# Designing a minibinder against a phage head completion protein

The target was a phage head completion protein from Glycomycetaceae, possibly one domain of a larger protein. Proteins of this kind help finish the phage head once the DNA has been packed inside.

Target sequence: MSIDHLLNRTLNHQRGVTVDDGAGGSIRTWADLAPLACRTSQPSASERLYADRAEADLTQFIYAAAGADVRVGDVLVDGTATWRVTALIRPSVAQYLRADCELIQTRGDP

The site was built around a target strand running from S26 to W30. On one side of it lay a loop with D21, A23, G24 and G25; on the other, the segment from E102 to R107. V75, V77, T82 and R84 completed the surface. It was a mixed patch: greasy at I27, W30, V75, V77 and I104, positive at R28, R84 and R107, negative at D21 and E102.

The binder was an 80-residue minibinder.

Starting design: SKELLKRMVKVVREPVDGLSDEKLIELGKILRKKFGIKVTIELPPHKSVNSYITLEVPKNSEEKLEEIEKVIKEFQEENQ

Its second strand, V39 to E42, paired with the target's S26 and R28 through the backbone. Helix 2 sat over the D21 to G25 loop, and the binder's loop from L43 to V49 reached W30, V75, V77, T82 and I104. Each trial changed one or two residues of the running best, and a change was kept only if it came out ahead.

Every structure and every outcome here was computed by a model; nothing was measured at the bench, so whether any of these designs binds is unknown.

## Trial 1: I41E and E42F

The two mutations, I41E and E42F, were together predicted to diminish binding greatly, and the starting design stayed the running best. Both positions are in strand 2. I41 had paired with S26 and R28 through its backbone while its side chain rested on the target's I27; E42 made only slight contact with R28. The variant gave no reliable pose, so its new contacts can't be read. One inference is that E42F removed a negative charge from beside the positive R28.

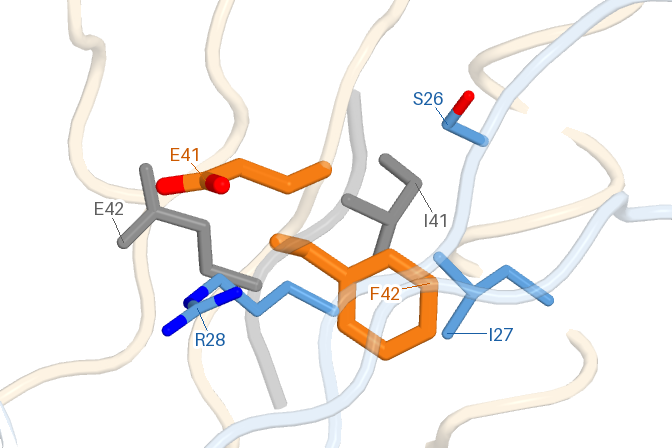
Close-up of I41E and E42F, laid onto the earlier design's pose, with the old side chains in gray, the new ones in orange and target residues S26, I27 and R28 in blue. Here and below, any dashes link polar atoms that lie close in one sampled model; the text follows the consensus of the predictions, so the two can differ.

## Trial 2: T54E

T54E, a single mutation in strand 3, was predicted to boost binding, and it became part of the running best. T54 had made no lasting contact with the target. E54 formed a salt bridge with the target's R28, and the binder's E42 now formed one too. T40 also settled against R28, although I41 lost its packing on I27. The likely reason is simple charge pairing: a negative side chain was placed within reach of a positive one.

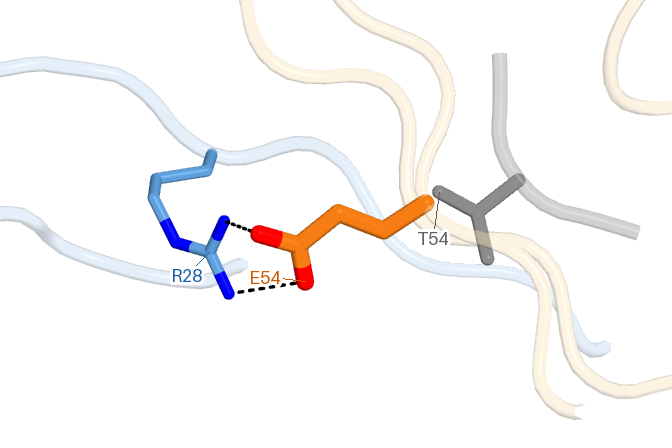
Close-up of T54E, with target residue R28.

## Trial 3: K29T and E42N

With K29T in helix 2 and E42N in strand 2, binding was predicted to diminish, so neither was kept. K29 had packed on the target's A23, and T29 held no steady contact. N42 still packed on R28 and W30 and gained a hydrogen bond to W30, but the salt bridge from E42 to R28 was gone. H46 also lost its hydrogen bond to T82. Asparagine is polar but uncharged, which may be why it was a poor substitute beside R28; the share owed to K29T is unknown.

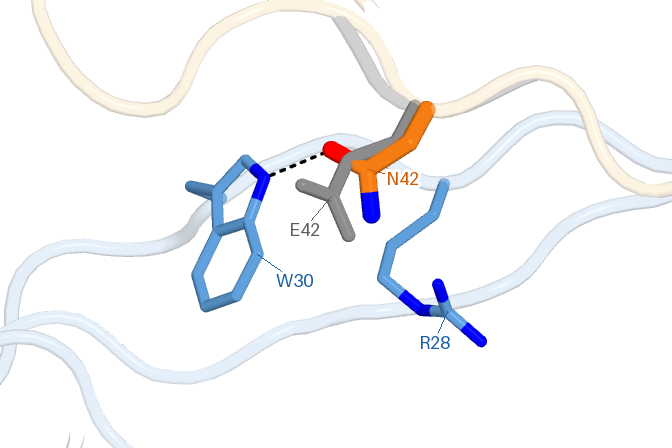
Close-up of E42N, with target residues R28 and W30.

## Trial 4: T40A and I41T

T40A and I41T, neighbors in strand 2, were predicted to diminish binding, and the running best was unchanged. T40 had packed on the target's S26 and R28, whereas A40 scarcely met S26. T41 kept the backbone pairing with S26 and R28, and its side chain added a hydrogen bond to the backbone of S26. Elsewhere, H46 lost its packing on V77. Alanine's smaller side chain probably covered less of the target, though the two mutations weren't tested apart.

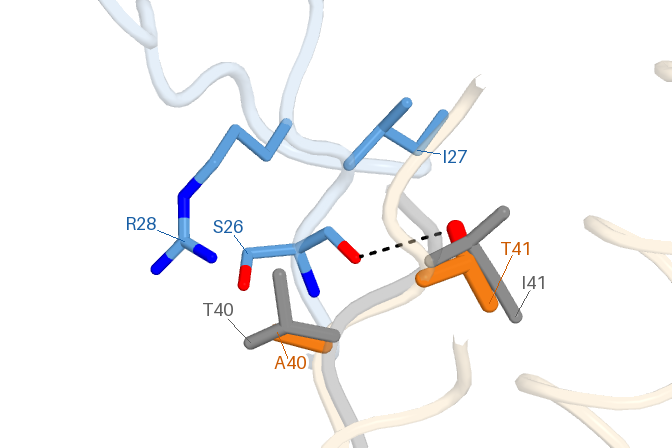
Close-up of T40A and I41T, with target residues S26, I27 and R28.

## Trial 5: Y52W and E54Q

Y52W and E54Q, both in strand 3, were predicted to diminish binding by a large margin, and both were dropped. Y52 had only grazed the target's I104, and W52 found no lasting contact. Q54 lost the salt bridge that E54 had made with R28. The damage spread to strand 2, where T40 no longer packed on R28 and E42 no longer packed on W30. Glutamine is close to glutamate in size but has no charge, so the lost charge pairing is a plausible part of the cause.

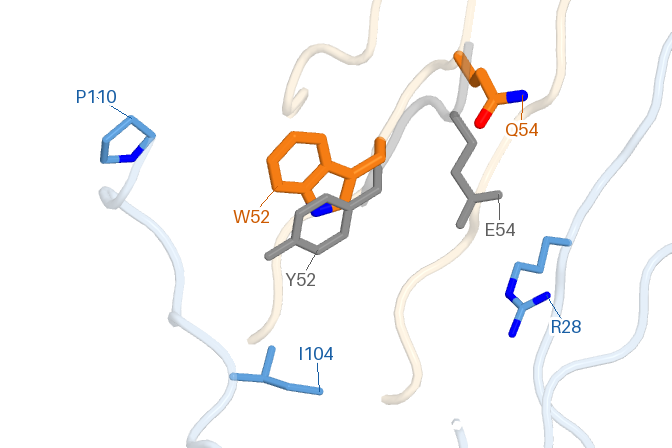
Close-up of Y52W and E54Q, with target residues R28, I104 and P110.

## Trial 6: R13D and K29D

Next came R13D in strand 1 and K29D in helix 2, two reversals of charge. The pair was predicted to diminish binding severely and wasn't carried forward. R13 had sat near the target's R28 and R84, positive beside positive, so an aspartate there might have looked like an improvement. K29 had packed on A23. No trustworthy pose came back, and the earlier contacts don't explain the size of the loss.

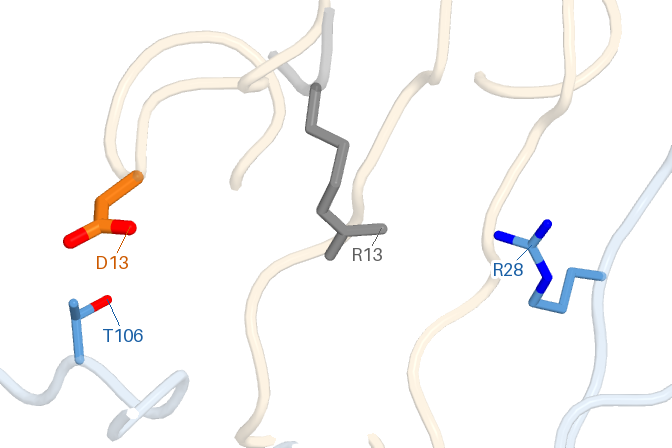
Close-up of R13D, laid onto the earlier design's pose, with target residues R28 and T106.

## Trial 7: I41Q and N50Y

I41Q in strand 2 and N50Y in the loop before strand 3 were together predicted to boost binding, and both joined the running best. Q41 kept the backbone pairing with S26 and R28. Its side chain added hydrogen bonds to the target's D21 and to the backbone of S26, and it also packed on I27. Y50 packed on Q105 and R107, where N50 had barely met T106. In helix 2, R32 gained a salt bridge with D21, while K29 let go of A23 and V39 lost its backbone pairing with S26. A longer polar side chain at 41 and a larger one at 50 plausibly both helped, but the trial can't divide the credit.

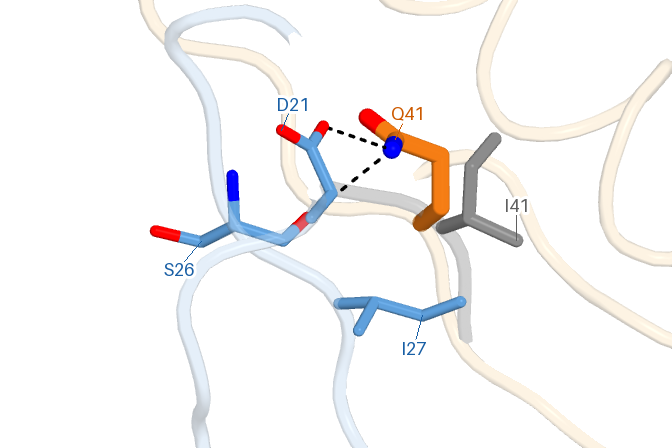
Close-up of I41Q, with target residues D21, S26 and I27.

## Trial 8: V39T and V49A

V39T in strand 2 and V49A in the loop were predicted to boost binding, and they too entered the running best. The contacts at the mutated positions don't show why. T39 touched S26 as lightly as V39 had. A49 gave up V49's packing on I104 and its backbone hydrogen bond to R107, keeping only light contacts. The gains lay nearby: P15 packed on Q105, D17 packed on R107, and Y50 paired with Q105 through the backbone. Perhaps the smaller alanine let its neighbors settle closer, but that is only an inference.

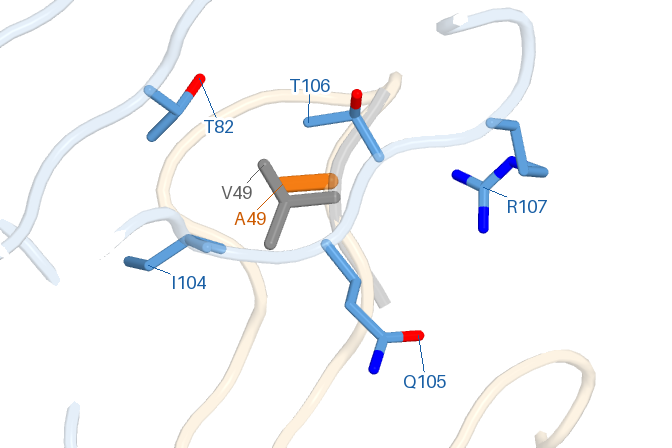
Close-up of V49A, with target residues T82, I104, Q105, T106 and R107.

## Trial 9: Y50R

Y50R, tested alone, was predicted to diminish binding, so Y50 stayed. R50 kept every contact listed for Y50: backbone pairing with Q105 and packing on Q105, T106 and R107. The losses were next door, where P15 left Q105 and D17 lost both its packing and its salt bridge with R107. The new positive charge beside the target's positive R107 probably disturbed that arrangement.

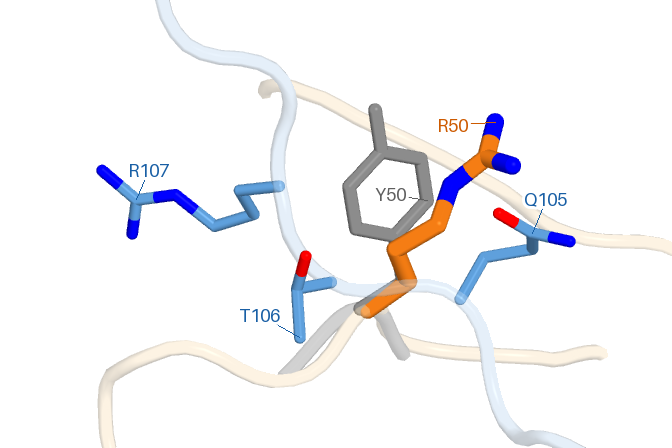
Close-up of Y50R, with target residues Q105, T106 and R107.

## Trial 10: R32H and S48Q

For R32H in helix 2 and S48Q in the loop, predicted binding was about level with the running best, which was left as it was. H32 kept a side-chain hydrogen bond to the backbone of A23 but lost R32's salt bridge with D21 and its packing on G25. Q48 preserved the backbone pairing with R107. K29 returned to A23, T39 paired with S26, and L43 packed on T29, while I25 left D21. These gains may have offset the losses.

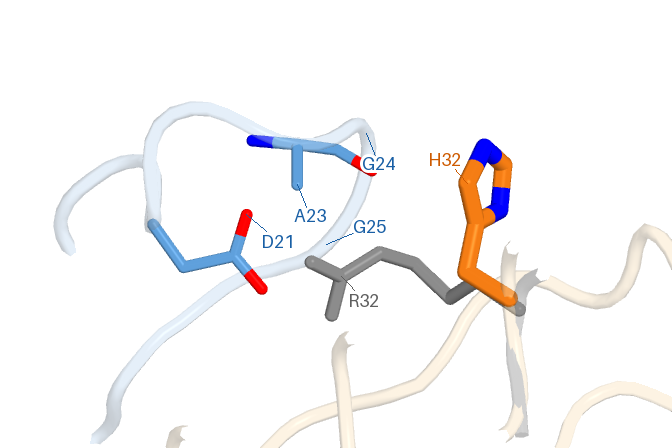
Close-up of R32H, with target residues D21, A23, G24 and G25.

## Trial 11: Q41Y and H46D

Q41Y in strand 2 and H46D in the loop were predicted to diminish binding heavily, and neither was kept. Y41 held the backbone pairing and packed on I27, but the side-chain hydrogen bonds to D21 and the backbone of S26 disappeared. H46 had packed on V77 and bonded to T82; D46 hardly touched T82. R32 also lost its salt bridge with D21. A charged aspartate is likely a poor match for greasy V77, though Q41Y may have done as much harm.

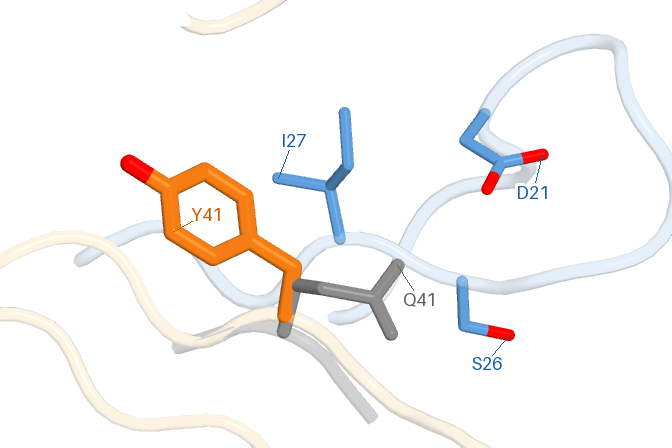
Close-up of Q41Y, with target residues D21, S26 and I27.

## Trial 12: D17P and E42T

D17P in a loop and E42T in strand 2 were predicted to diminish binding by a wide margin, and the running best held. D17 had packed on the target's R107 and formed a salt bridge with it; P17 kept no steady contact. T42 still packed on R28 and W30 and made a hydrogen bond to R28, but the salt bridge was lost. Each mutation took a negative charge away from an arginine, which probably explains part of the result.

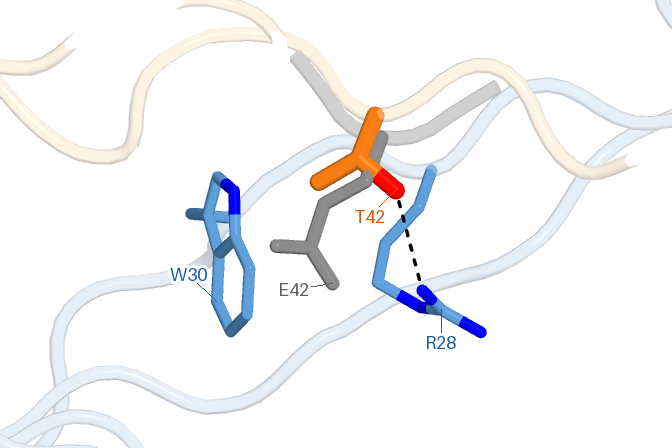
Close-up of E42T, with target residues R28 and W30.

## Trial 13: Y50L

Y50L, again a single mutation, was predicted to leave binding about the same, and Y50 was retained. L50 reproduced the backbone pairing with Q105 and the packing on Q105, T106 and R107. D17 did lose its packing on R107. The near tie suggests that an uncharged side chain with some bulk was enough here, and that an aromatic ring wasn't essential.

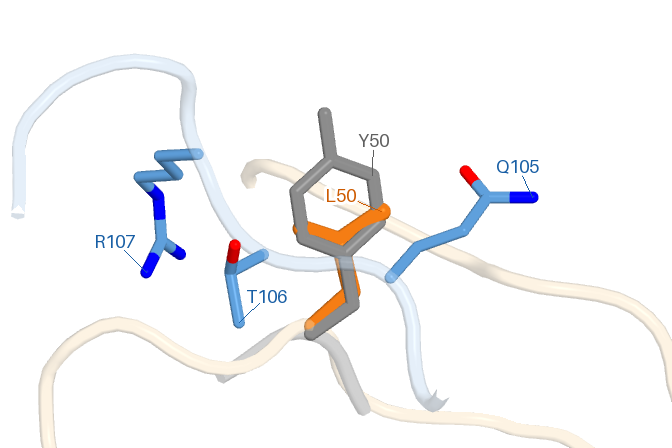
Close-up of Y50L, with target residues Q105, T106 and R107.

## Trial 14: R13Y and R32K

R13Y in strand 1 and R32K in helix 2 were predicted to diminish binding, and both arginines stayed. In the running best, R13 packed on R84 and formed a salt bridge with E102. Y13 kept the packing, but without a positive charge it couldn't keep the salt bridge. K32 merely brushed G24, giving up R32's contacts with D21, A23 and G25. New contacts from K29, E42 and L43 didn't make up the difference, and the two mutations can't be separated.

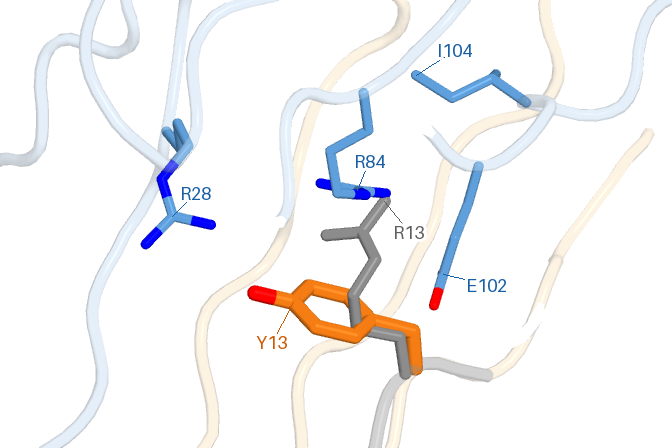
Close-up of R13Y, with target residues R28, R84, E102 and I104.

## Trial 15: R13Q and E54R

R13Q in strand 1 and E54R in strand 3 were predicted to diminish binding drastically, and were set aside. Q13 barely met R84 and lost the salt bridge with E102. R54 had no steady contact, so E54's salt bridge with R28 went as well. E42 lost its own salt bridge with R28, and T40 its packing there. A positive side chain at 54 would be expected to repel R28, a likely contributor.

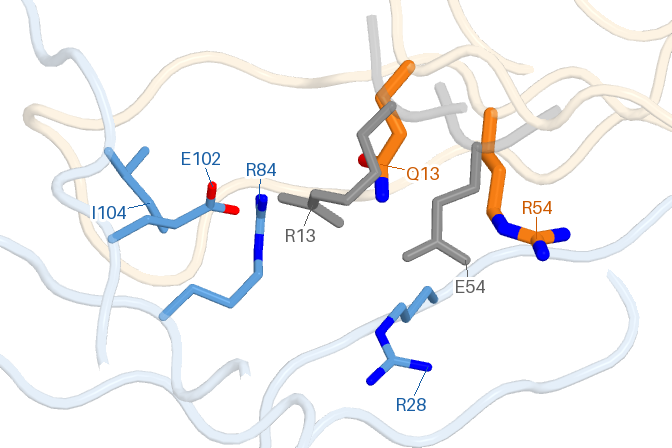
Close-up of R13Q and E54R, with target residues R28, R84, E102 and I104.

## Trial 16: E42W and E54D

E42W and E54D altered both partners of R28 at once. They were predicted to diminish binding strongly, and the running best remained. E42 had packed on R28 and W30 and, like E54, formed a salt bridge with R28. No dependable pose emerged for the variant. Tryptophan carries no charge to pair with R28, a reasonable suspect; aspartate keeps the charge on a shorter side chain, and its effect can't be isolated.

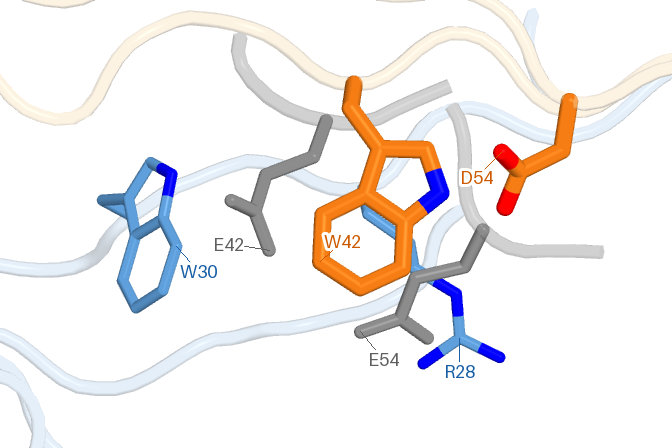
Close-up of E42W and E54D, with target residues R28 and W30.

## Trial 17: R32E and L43Y

R32E in helix 2 and L43Y in the loop were predicted to diminish binding, and neither was adopted. E32 sat near the target's D21, negative beside negative, where R32 had formed a salt bridge. Y43 kept all of L43's contacts and added packing on T29. K29 picked up a salt bridge with D21, but Q41 lost its side-chain hydrogen bonds to D21 and S26. Repulsion at D21 is the likelier culprit, though L43Y wasn't tested alone.

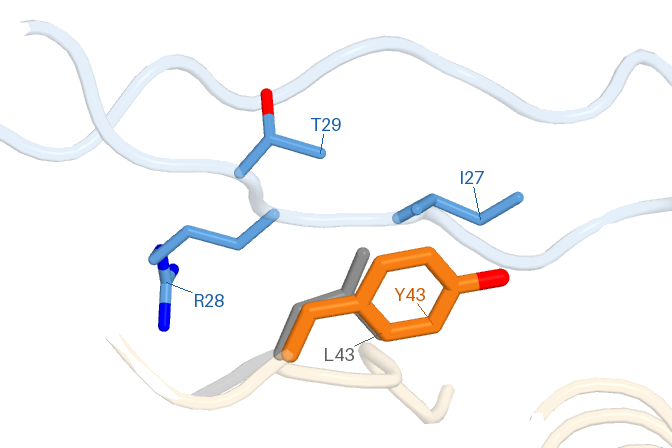
Close-up of L43Y, with target residues I27, R28 and T29.

## Trial 18: D17P and Y50D

D17P and Y50D were predicted to diminish binding, so the running best stood. P17 packed on R107 but could form no salt bridge. D50 packed on R107 and made a side-chain hydrogen bond to its backbone, yet lost the pairing with Q105 and the packing on Q105 and T106. K47 and S48 lost their backbone hydrogen bonds to R107. Moving the negative charge from 17 to 50 evidently didn't restore the original arrangement.

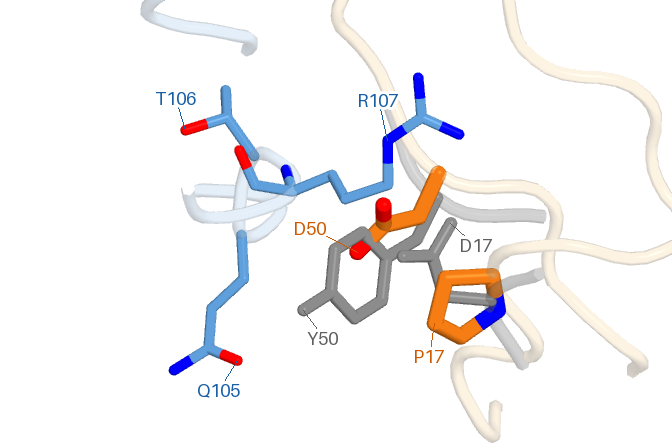
Close-up of D17P and Y50D, with target residues Q105, T106 and R107.

## The best design and what this target wants

The overall best was the design reached in trial 8, carrying T54E, I41Q, N50Y, V39T and V49A. It was predicted to bind far better than the starting design.

Final design: SKELLKRMVKVVREPVDGLSDEKLIELGKILRKKFGIKTTQELPPHKSAYSYIELEVPKNSEEKLEEIEKVIKEFQEENQ

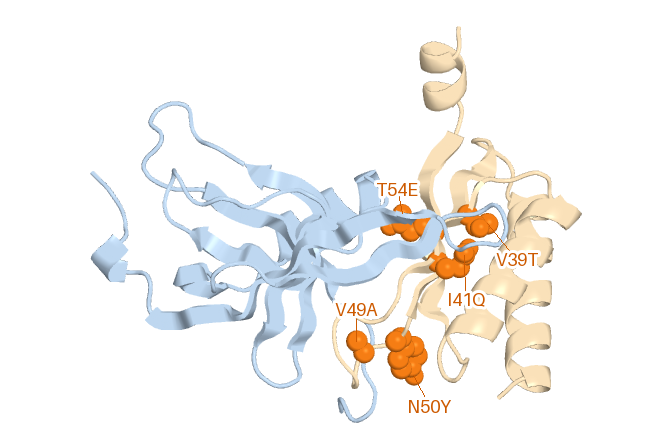
The whole final complex, with the target in pale blue, the binder in pale orange and the side chains that differ from the start as orange spheres.

The clearest lesson concerned the target's R28. The predictions favored glutamate at binder positions 42 and 54. T54E helped on its own, and every replacement of either glutamate came out worse, though always alongside another mutation.

At position 41, strand pairing alone wasn't enough. The predictions favored glutamine, which also reached D21 and the backbone of S26; glutamate, threonine and tyrosine all appeared in losing pairs. T40 and H46 each earned their place by contact, but each was tested only once, and in company.

Near R107, the predictions favored keeping D17 and placing an uncharged side chain with some bulk at 50. Tyrosine and leucine were nearly equal there, and arginine alone was worse. At the other charged spots, R13 paired with E102, and its replacements all fell in losing pairs. R32 faced D21, where histidine was tolerated but glutamate, in a pair, was not.

What to avoid, then, is a positive charge beside R28 or R107, a negative one beside D21, and the loss of a charge that already has its partner. These remain predictions, and the paired mutations leave several of them open.